Reading a nanobody interface on a NifU C-terminal domain, one variant at a time

The target here is the C-terminal domain of a NifU protein, a NIF-system iron-sulfur cluster assembly protein from a Gemmatimonadota bacterium. The binder is a nanobody of 115 residues. Numbering simply runs along each chain, so don't read the binder positions as Kabat or IMGT.

Target: MSVLRRKRSRPQKDVEHHIRLELVEILPILRIEQCAIELQSFDPATGTAVLLIRGGCAECDCSPATFIRGIETQLKLKVSELTAVLATEESSG
Starting binder: QVQLQESGGGLVQPGGSLRLSCAASGSIDSSYHLGWYRQPPGKQREWVATIGRRGGTIYADSVKGRFAISRDNAKNTVYLQMNDLKPEDTAVYYCNAEDEDDESWGQGTQVTVSS

Backbone model:
């Protein structure tokens, strides 16, 4: 429906900035700030954000399945350009 | 309508510190994201730091570890503590307040880092 481009669009960097801010605000509520989660990319064409999970907490469950739906729900409430949130895990290196 | 006024800029030697203040004329309640941007000479304005409604902070890579943003809602003021300043930090610094509907900018304060 938005093919007519009538919506208020923001530059990609501003949307990414907003996502990062909301992410920093949400992680303590979900008690996963120790998982070192950050925004890896945002694709404005699809509205998809990819989060990078670095891990590093032996006693917390940093598996995306535990929290990704919660993060997606909360981010979509605040960031209108966002359609989906995916996660990747950083390999040990 | 929130009006913003920056202060605290000046001339400082490399390695020095400055604290910028941004006073708001209206209430900056928990609905506002507050931030600092800067415009170096001859360059476009670039983002520096943001503090969210709940106090979460994010920083540009070039200032992480050296700059600290904070807010005092009782004083309607946002601050930028700038430490270990470098010549590259020379710019006009602008305060910004944004919620879902509104965005306000200050007039800017000059920071010059030079020997």
């Amino acid at each position: 429906m938005s093919v007519l481009r009538r919506k208020r669009s923001r530059p990609q960097k501003d949307v990414e900035h907003h996502i990062r801010l909301e992410l920093v605000e949400i992680l303590p509520i979900l008690r996963i700030e120790q998982c070192a989660i950050e925004l890896q990319s945002f694709d404005p064409a699809t509205g998809t954000a990819v989060l990078l999970i670095r891990g590093g907490c032996a006693e917390c469950d940093c598996s995306p399945a535990t929290f990704i739906r919660g993060i997606e729900t909360q981010l979509k409430l605040k960031v209108s350009e966002l359609t989906a949130v995916l996660a990747t895990e950083e390999s040990s290196g | 309508q929130v009006q913003l006024q920056e202060s605290g800029g000046g001339l400082v030697q490399p390695g020095g510190s400055l604290r910028l203040s941004c006073a708001a004329s209206g209430s900056i309640d928990s609905s506002y994201h507050l931030g600092w941007y800067r415009q170096p000479p001859g360059k476009q304005r670039e983002w520096v730091a943001t503090i969210g409604r709940r106090g979460g902070t994010i920083y540009a890579d070039s200032v992480k570890g050296r700059f600290a943003i904070s807010r005092d809602n009782a004083k309607n003021t946002v601050y930028l503590q700038m430490n270990d300043l470098k010549p590259e930090d020379t710019a006009v610094y602008y305060c910004n307040a944004e919620d879902e509907d509104d965005e306000s900018w200050g007039q800017g304060t000059q920071v010059t880092v030079s020997s």

The starting design sits mainly on a helical face of the target, and CDR2 does most of the work. Binder Ile58 nestles among target His17, Arg20, Leu21 and Val24. Arg53, Arg54, Gly55 and Gly56 all hydrogen-bond to target Glu25 through their backbones, and Arg53 adds a salt bridge to Glu22. From CDR1, His33 rests against His18 and Leu21 and hydrogen-bonds to Glu22. Trp47 and Thr50 both hydrogen-bond to His17.

Nothing here was tested at the bench: the structures are computed, and so is every effect on binding. Each variant is built on the current lead, meaning the best design so far.

The first variant puts methionine in place of His33 and tryptophan in place of Ile58, two residues that both lean on Leu21. Predicted effect on the binder's hold on the target: much looser. The lead stays as it was. The model finds no dependable placement, so there are no new contacts to read. Tryptophan may be too big for the spot Ile58 fills, but this variant can't separate the two mutations.

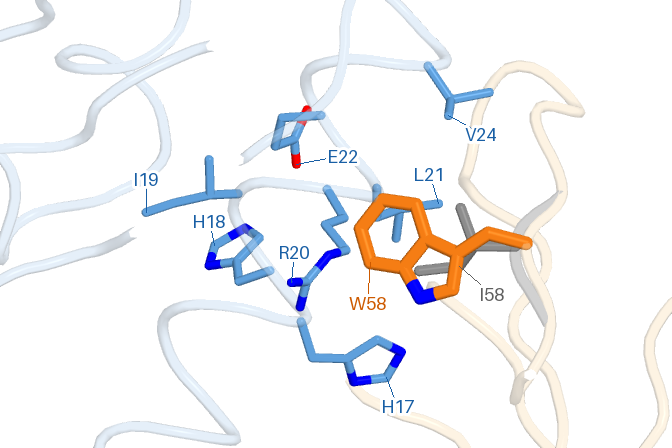
Tryptophan in place of Ile58 (old side chain gray, new one orange), laid onto the earlier pose near target His17, Arg20, Leu21 and Val24 (blue). Dashes in these pictures mark polar contacts in a single prediction; only those that persist from model to model count as bonds in the text.

Next is glutamine in place of Ile58, alone. The old side chain is greasy and touches His17, Arg20, Leu21 and Val24. Against the target, this variant is predicted to perform worse than the current lead, so it is dropped. Again no reliable pose comes out. A likely reason is polarity: glutamine is a poor swap for a greasy side chain beside Leu21 and Val24.

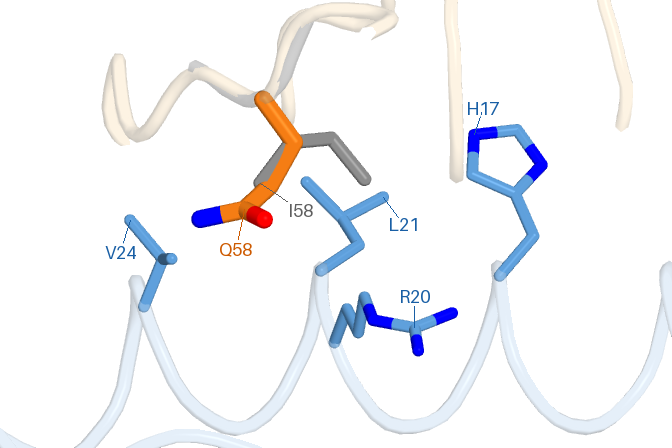
Glutamine in place of Ile58, laid onto the earlier pose, with target His17, Arg20, Leu21 and Val24.

Now lysine in place of Gly52, a CDR2 residue that only grazes Leu21 and Glu25. Provided this mutation is present, the binder's hold on the target is expected to loosen, and by a lot. The lead is unchanged. Lysine's charge is opposite to Glu25's, so charge alone doesn't explain the loss. With no trustworthy pose, the best guess is that a long side chain doesn't fit where glycine had none.

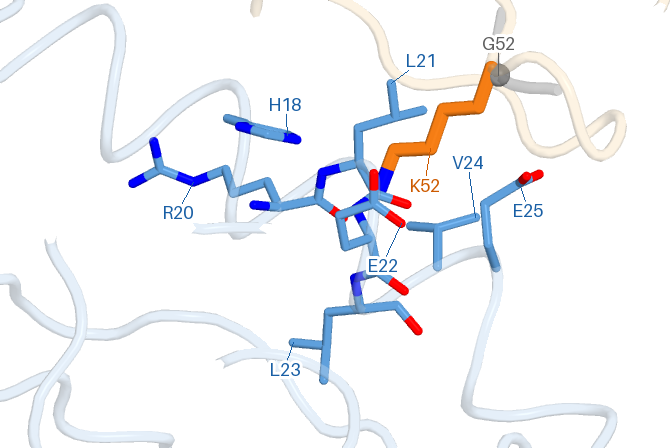
Lysine in place of Gly52, laid onto the earlier pose, with target Leu21, Glu22 and Glu25 among the residues drawn.

This one is methionine in place of His33, alone. The histidine touches His18 and Leu21 and hydrogen-bonds to Glu22. The model says the mutation strengthens the interface with the target, and the variant becomes the current lead. Met33 keeps the contacts with His18 and Leu21 but gives up the Glu22 bond. The pose also shifts: Tyr32 now meets His18, and Arg54 forms salt bridges with Glu22 and Glu25, while Trp47 and Thr50 lose their hydrogen bonds to His17 and Thr50 leaves Leu21. Methionine's greasy side chain plausibly suits Leu21, though the shift may matter as much. It also points to tryptophan at 58 as the harmful part of the first variant.

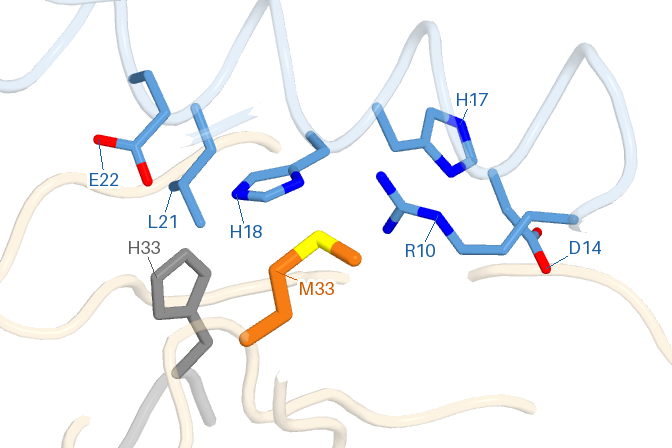
Methionine in place of His33, with target His18, Leu21 and Glu22 among the residues drawn.

The next variant pairs asparagine in place of Gly52 with asparagine in place of Asp101. Gly52 makes only slight contact with Leu21 and Glu25, and Asp101, in CDR3, has no steady contact. The variant shows much poorer predicted binding, and Met33 alone stays in the lead. No usable pose emerges. Added bulk at 52 would fit the lysine result, but the Asp101 change can't be ruled out.

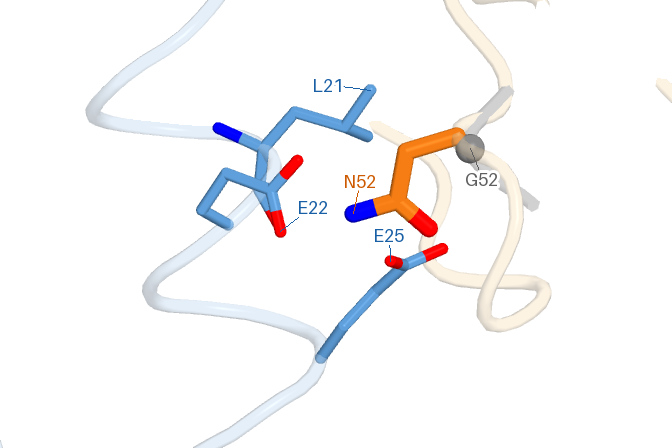
Asparagine in place of Gly52, laid onto the earlier pose, with target Leu21, Glu22 and Glu25.

Then phenylalanine in place of Gly56, with glutamate in place of Asp102. Gly56 hydrogen-bonds to Glu25 through its backbone; Asp102 touches nothing steadily. Predicted target binding: strongly diminished, so neither mutation is kept. The model can't place this binder with any confidence. Asp102 keeps its charge, so the bulky ring at 56 is the likelier suspect, though nothing here isolates it.

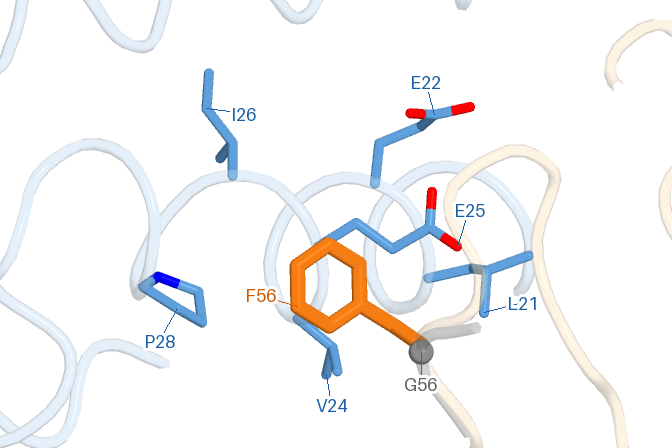
Phenylalanine in place of Gly56, laid onto the earlier pose, with target Leu21, Glu25 and Pro28 among the residues drawn.

Another pair: aspartate in place of Gly52 and phenylalanine in place of Ile58, which in the current lead touches His17, Arg20 and Leu21. Predicted effect on the binder's hold: much looser. The lead stands. No pose is firm enough to interpret. An acid at 52 would sit near Glu22 and Glu25, which is unfavorable on charge, but either mutation could be to blame.

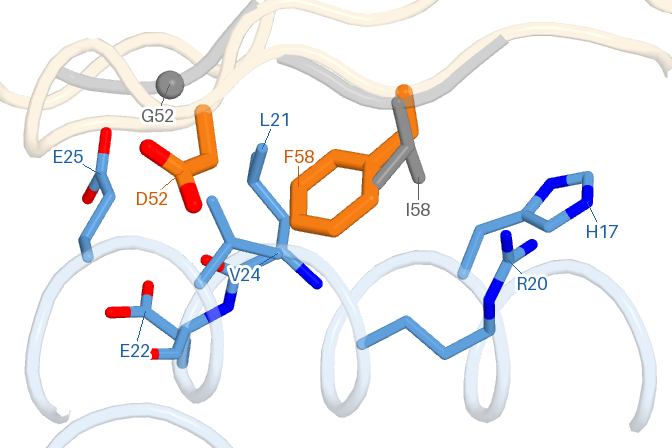
Phenylalanine in place of Ile58 and aspartate in place of Gly52, laid onto the earlier pose, with target His17, Leu21 and Glu25 among the residues drawn.

Here arginine stands in place of Gly56, the backbone partner of Glu25, and leucine in place of Ile58. Against the target, this variant is predicted to perform far worse than the current lead, and it is set aside. The pose is again unreliable. Leucine is as greasy as isoleucine, so lost greasiness isn't the explanation; a large side chain at 56 may be, but the pair isn't separated.

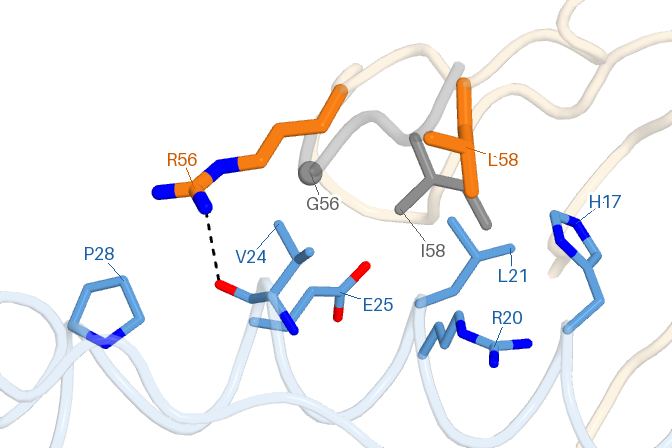
Leucine in place of Ile58 and arginine in place of Gly56, with target Leu21, Val24 and Glu25 among the residues drawn.

Proline in place of Ile58 comes alone, giving up a side chain that reaches His17, Arg20 and Leu21. Provided it is present, the binder's hold is expected to loosen badly, so Ile58 remains. No settled pose appears. Proline is rigid and smaller, so it probably disturbs the local backbone as well as filling less space.

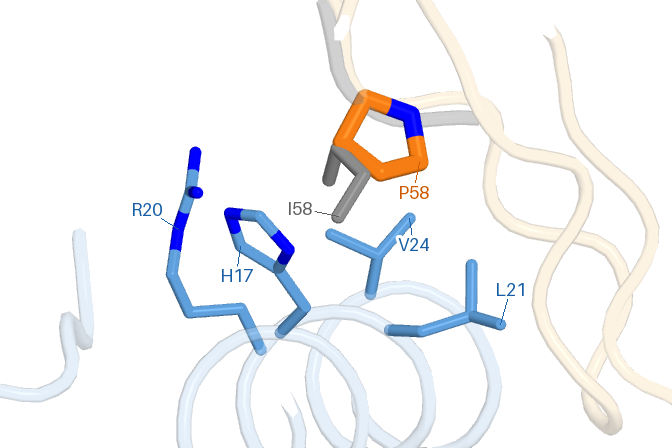
Proline in place of Ile58, laid onto the earlier pose, with target His17, Arg20, Leu21 and Val24.

The next variant has leucine in place of Arg54 and tyrosine in place of Glu98. Arg54 has salt bridges with Glu22 and Glu25 and a backbone bond to Glu25, but sits near the like-charged Lys78. Glu98, in CDR3, has salt bridges with target Arg8 and Arg10 but lies near Asp14. The model says the pair strengthens the interface, and both mutations carry forward. Leu54 keeps the backbone bond and the contact with Glu25. Tyr98 lies against Arg10 and His18, and Tyr37 gains a hydrogen bond to Asp14, while Tyr32 leaves His18. Relief from two like-charge pairings could outweigh the lost salt bridges; which mutation matters more is unknown.

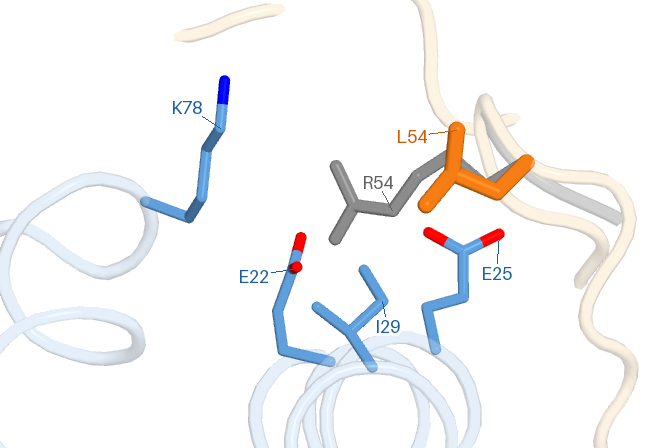
Leucine in place of Arg54, with target Glu22, Glu25, Ile29 and Lys78.

Now serine in place of Arg53 and histidine in place of Glu100. Arg53 has salt bridges with Glu22 and Glu25 and a backbone bond to Glu25, yet it also crowds Lys78, another positive charge. Glu100 has only a faint contact with Lys7. This variant shows better predicted binding and becomes the current lead. Ser53 keeps the backbone bond and hydrogen-bonds to Lys78, His100 hydrogen-bonds to the backbone of Leu77, Asp101 gains a bond to Ser80, and Thr50 returns to Leu21. Swapping a like charge for a small polar group beside Lys78 is a reasonable explanation, but the two mutations share the credit.

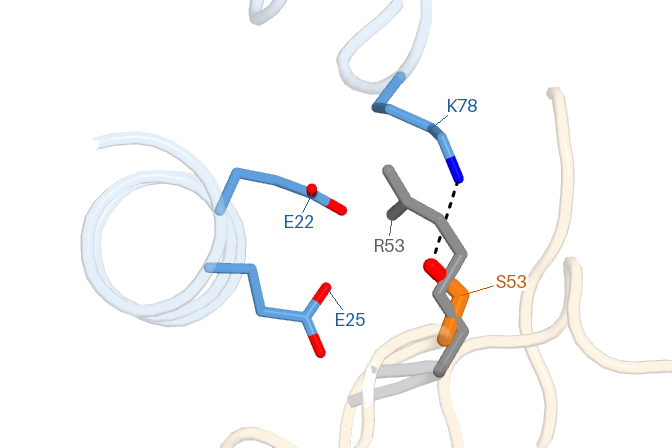
Serine in place of Arg53, with target Glu22, Glu25 and Lys78.

Aspartate in place of Tyr32 follows; the tyrosine has no steady contact in the current lead. Predicted target binding: preserved, about level, so the lead keeps Tyr32. Asp32 forms a salt bridge with Lys78, as opposite charges would, but Thr50 loses Leu21 again. The gain and the loss may roughly cancel.

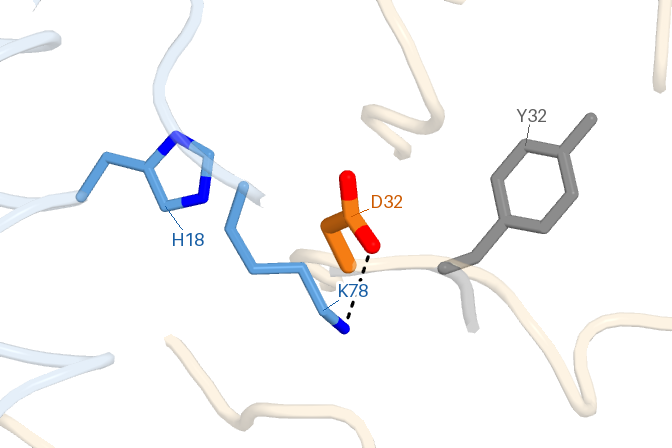
Aspartate in place of Tyr32, with target His18 and Lys78.

This variant combines arginine in place of Gly55, which bonds to Glu25 through its backbone, with glutamate in place of Ile58, which touches His17, Arg20 and Leu21. Predicted effect on the binder's hold: much looser. Neither mutation is kept. Arg55 retains the backbone bond, and Glu58 still touches Arg20, Leu21 and Val24. Tyr98 gains a bond to Ser80, but the Tyr37–Asp14 and Asp101–Ser80 bonds go, as does Thr50's contact with Leu21. A charged group against Leu21 and Val24 is a plausible cost, though not an isolated one.

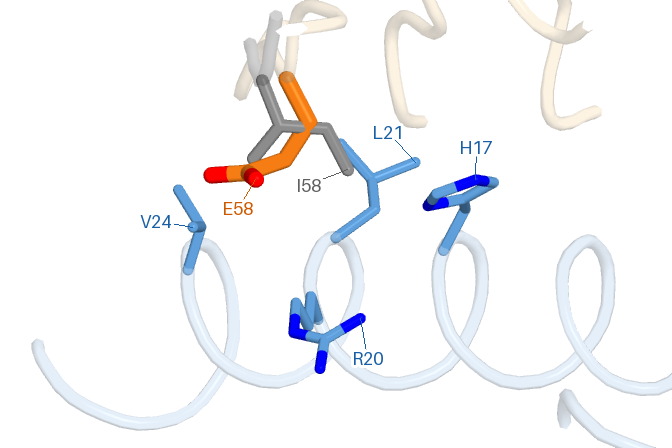
Glutamate in place of Ile58, with target His17, Arg20, Leu21 and Val24.

Next, isoleucine in place of Ser31, which just brushes Lys78, and tyrosine in place of Met33, which rests on His18 and Leu21. Against the target, the variant is predicted to perform on par with the current lead, which therefore stays. Tyr33 keeps both contacts and adds a hydrogen bond to Glu22; Tyr32 meets Lys78 and Tyr98 bonds to Arg10, but Ile58 loses Arg20. Tyrosine, greasy and polar at once, seems a workable alternative here.

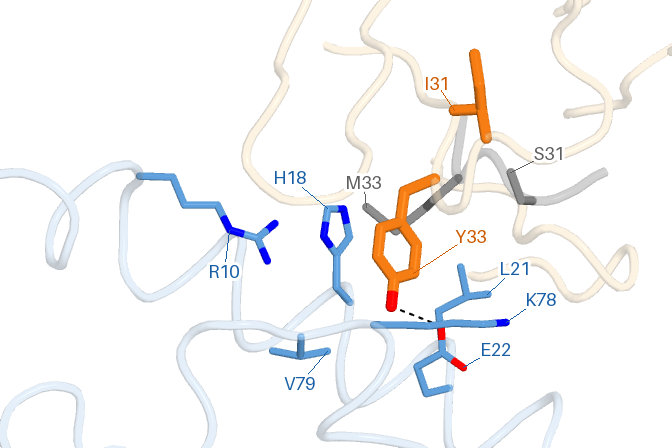
Tyrosine in place of Met33 and isoleucine in place of Ser31, with target His18, Leu21, Glu22 and Lys78 among the residues drawn.

Leucine in place of Gly55 and proline in place of Gly56 change two neighbors that both hold Glu25 by their backbones. Provided both are present, the binder's hold is expected to loosen greatly, and the glycines stay. No pose can be trusted. Proline lacks the backbone N–H that other residues have and is rigid, which may disrupt this stretch, but leucine could contribute.

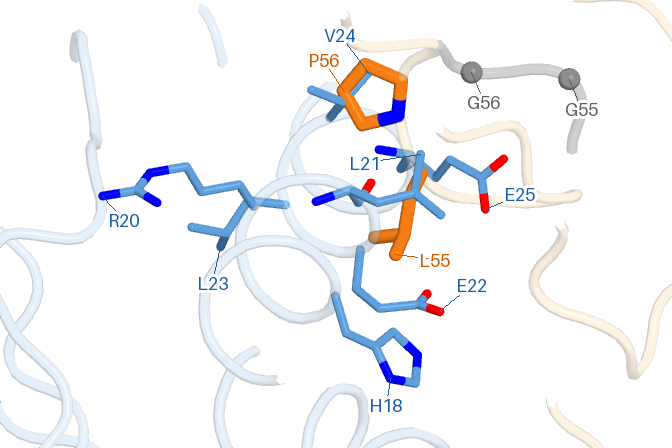
Leucine in place of Gly55 and proline in place of Gly56, laid onto the earlier pose, with target Leu21, Glu22 and Glu25 among the residues drawn.

Finally, alanine in place of Asp29, which has no steady contact, and valine in place of Ile58, which touches His17, Arg20 and Leu21. The model says this leaves the interface with the target about as strong, so the lead is not replaced. Val58 holds only Leu21, and Ala29 touches nothing. Valine is slightly smaller but just as greasy, which may be why little is lost.

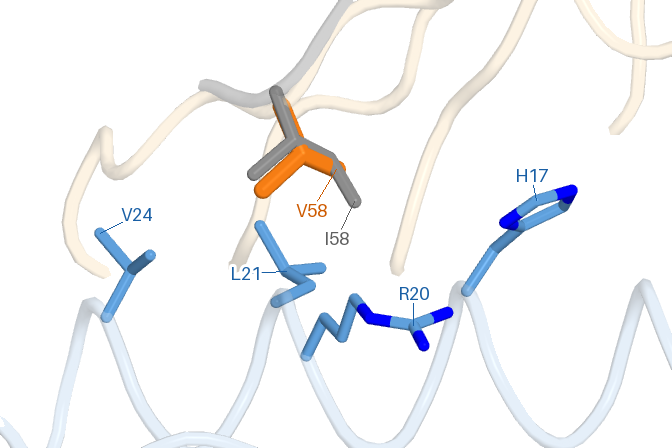
Valine in place of Ile58, with target His17, Arg20, Leu21 and Val24.

The overall best is therefore the variant that brought in Ser53 and His100, on top of Met33, Leu54 and Tyr98. It is predicted to bind far better than the starting design.

Final binder: QVQLQESGGGLVQPGGSLRLSCAASGSIDSSYMLGWYRQPPGKQREWVATIGSLGGTIYADSVKGRFAISRDNAKNTVYLQMNDLKPEDTAVYYCNAYDHDDESWGQGTQVTVSS

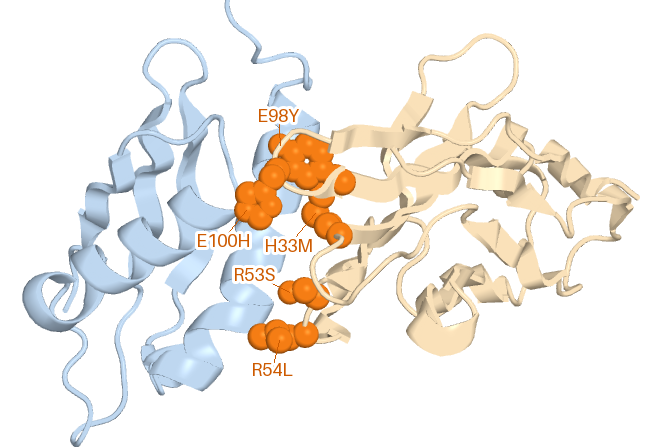
The whole final complex, target pale blue and binder pale orange, with the side chains that differ from the start as orange spheres.

So what does this target want, as far as the predictions go? At 58, they favor a greasy, mid-sized, branched side chain against Leu21: isoleucine, with valine close behind. Glutamine and proline fail there alone, and tryptophan looks too large; phenylalanine, leucine and glutamate failed only in company, so their verdicts are less certain. At 33, methionine beats histidine, and tyrosine holds level alongside another mutation; what they share is contact with His18 and Leu21.

Keep glycine at 52, where lysine fails alone, and preferably at 55 and 56, whose backbones hold Glu25. Every variant that replaced either of those two fared far worse, though always in a pair. Near Lys78, the predictions favor Ser53 and Leu54 over arginines, and in CDR3 Tyr98 and His100 over glutamates, but those gains came in pairs, so treat each as a good bet, not a proven rule. Above all, avoid bulk at the tight glycines, polar groups at 58, and like charges facing each other.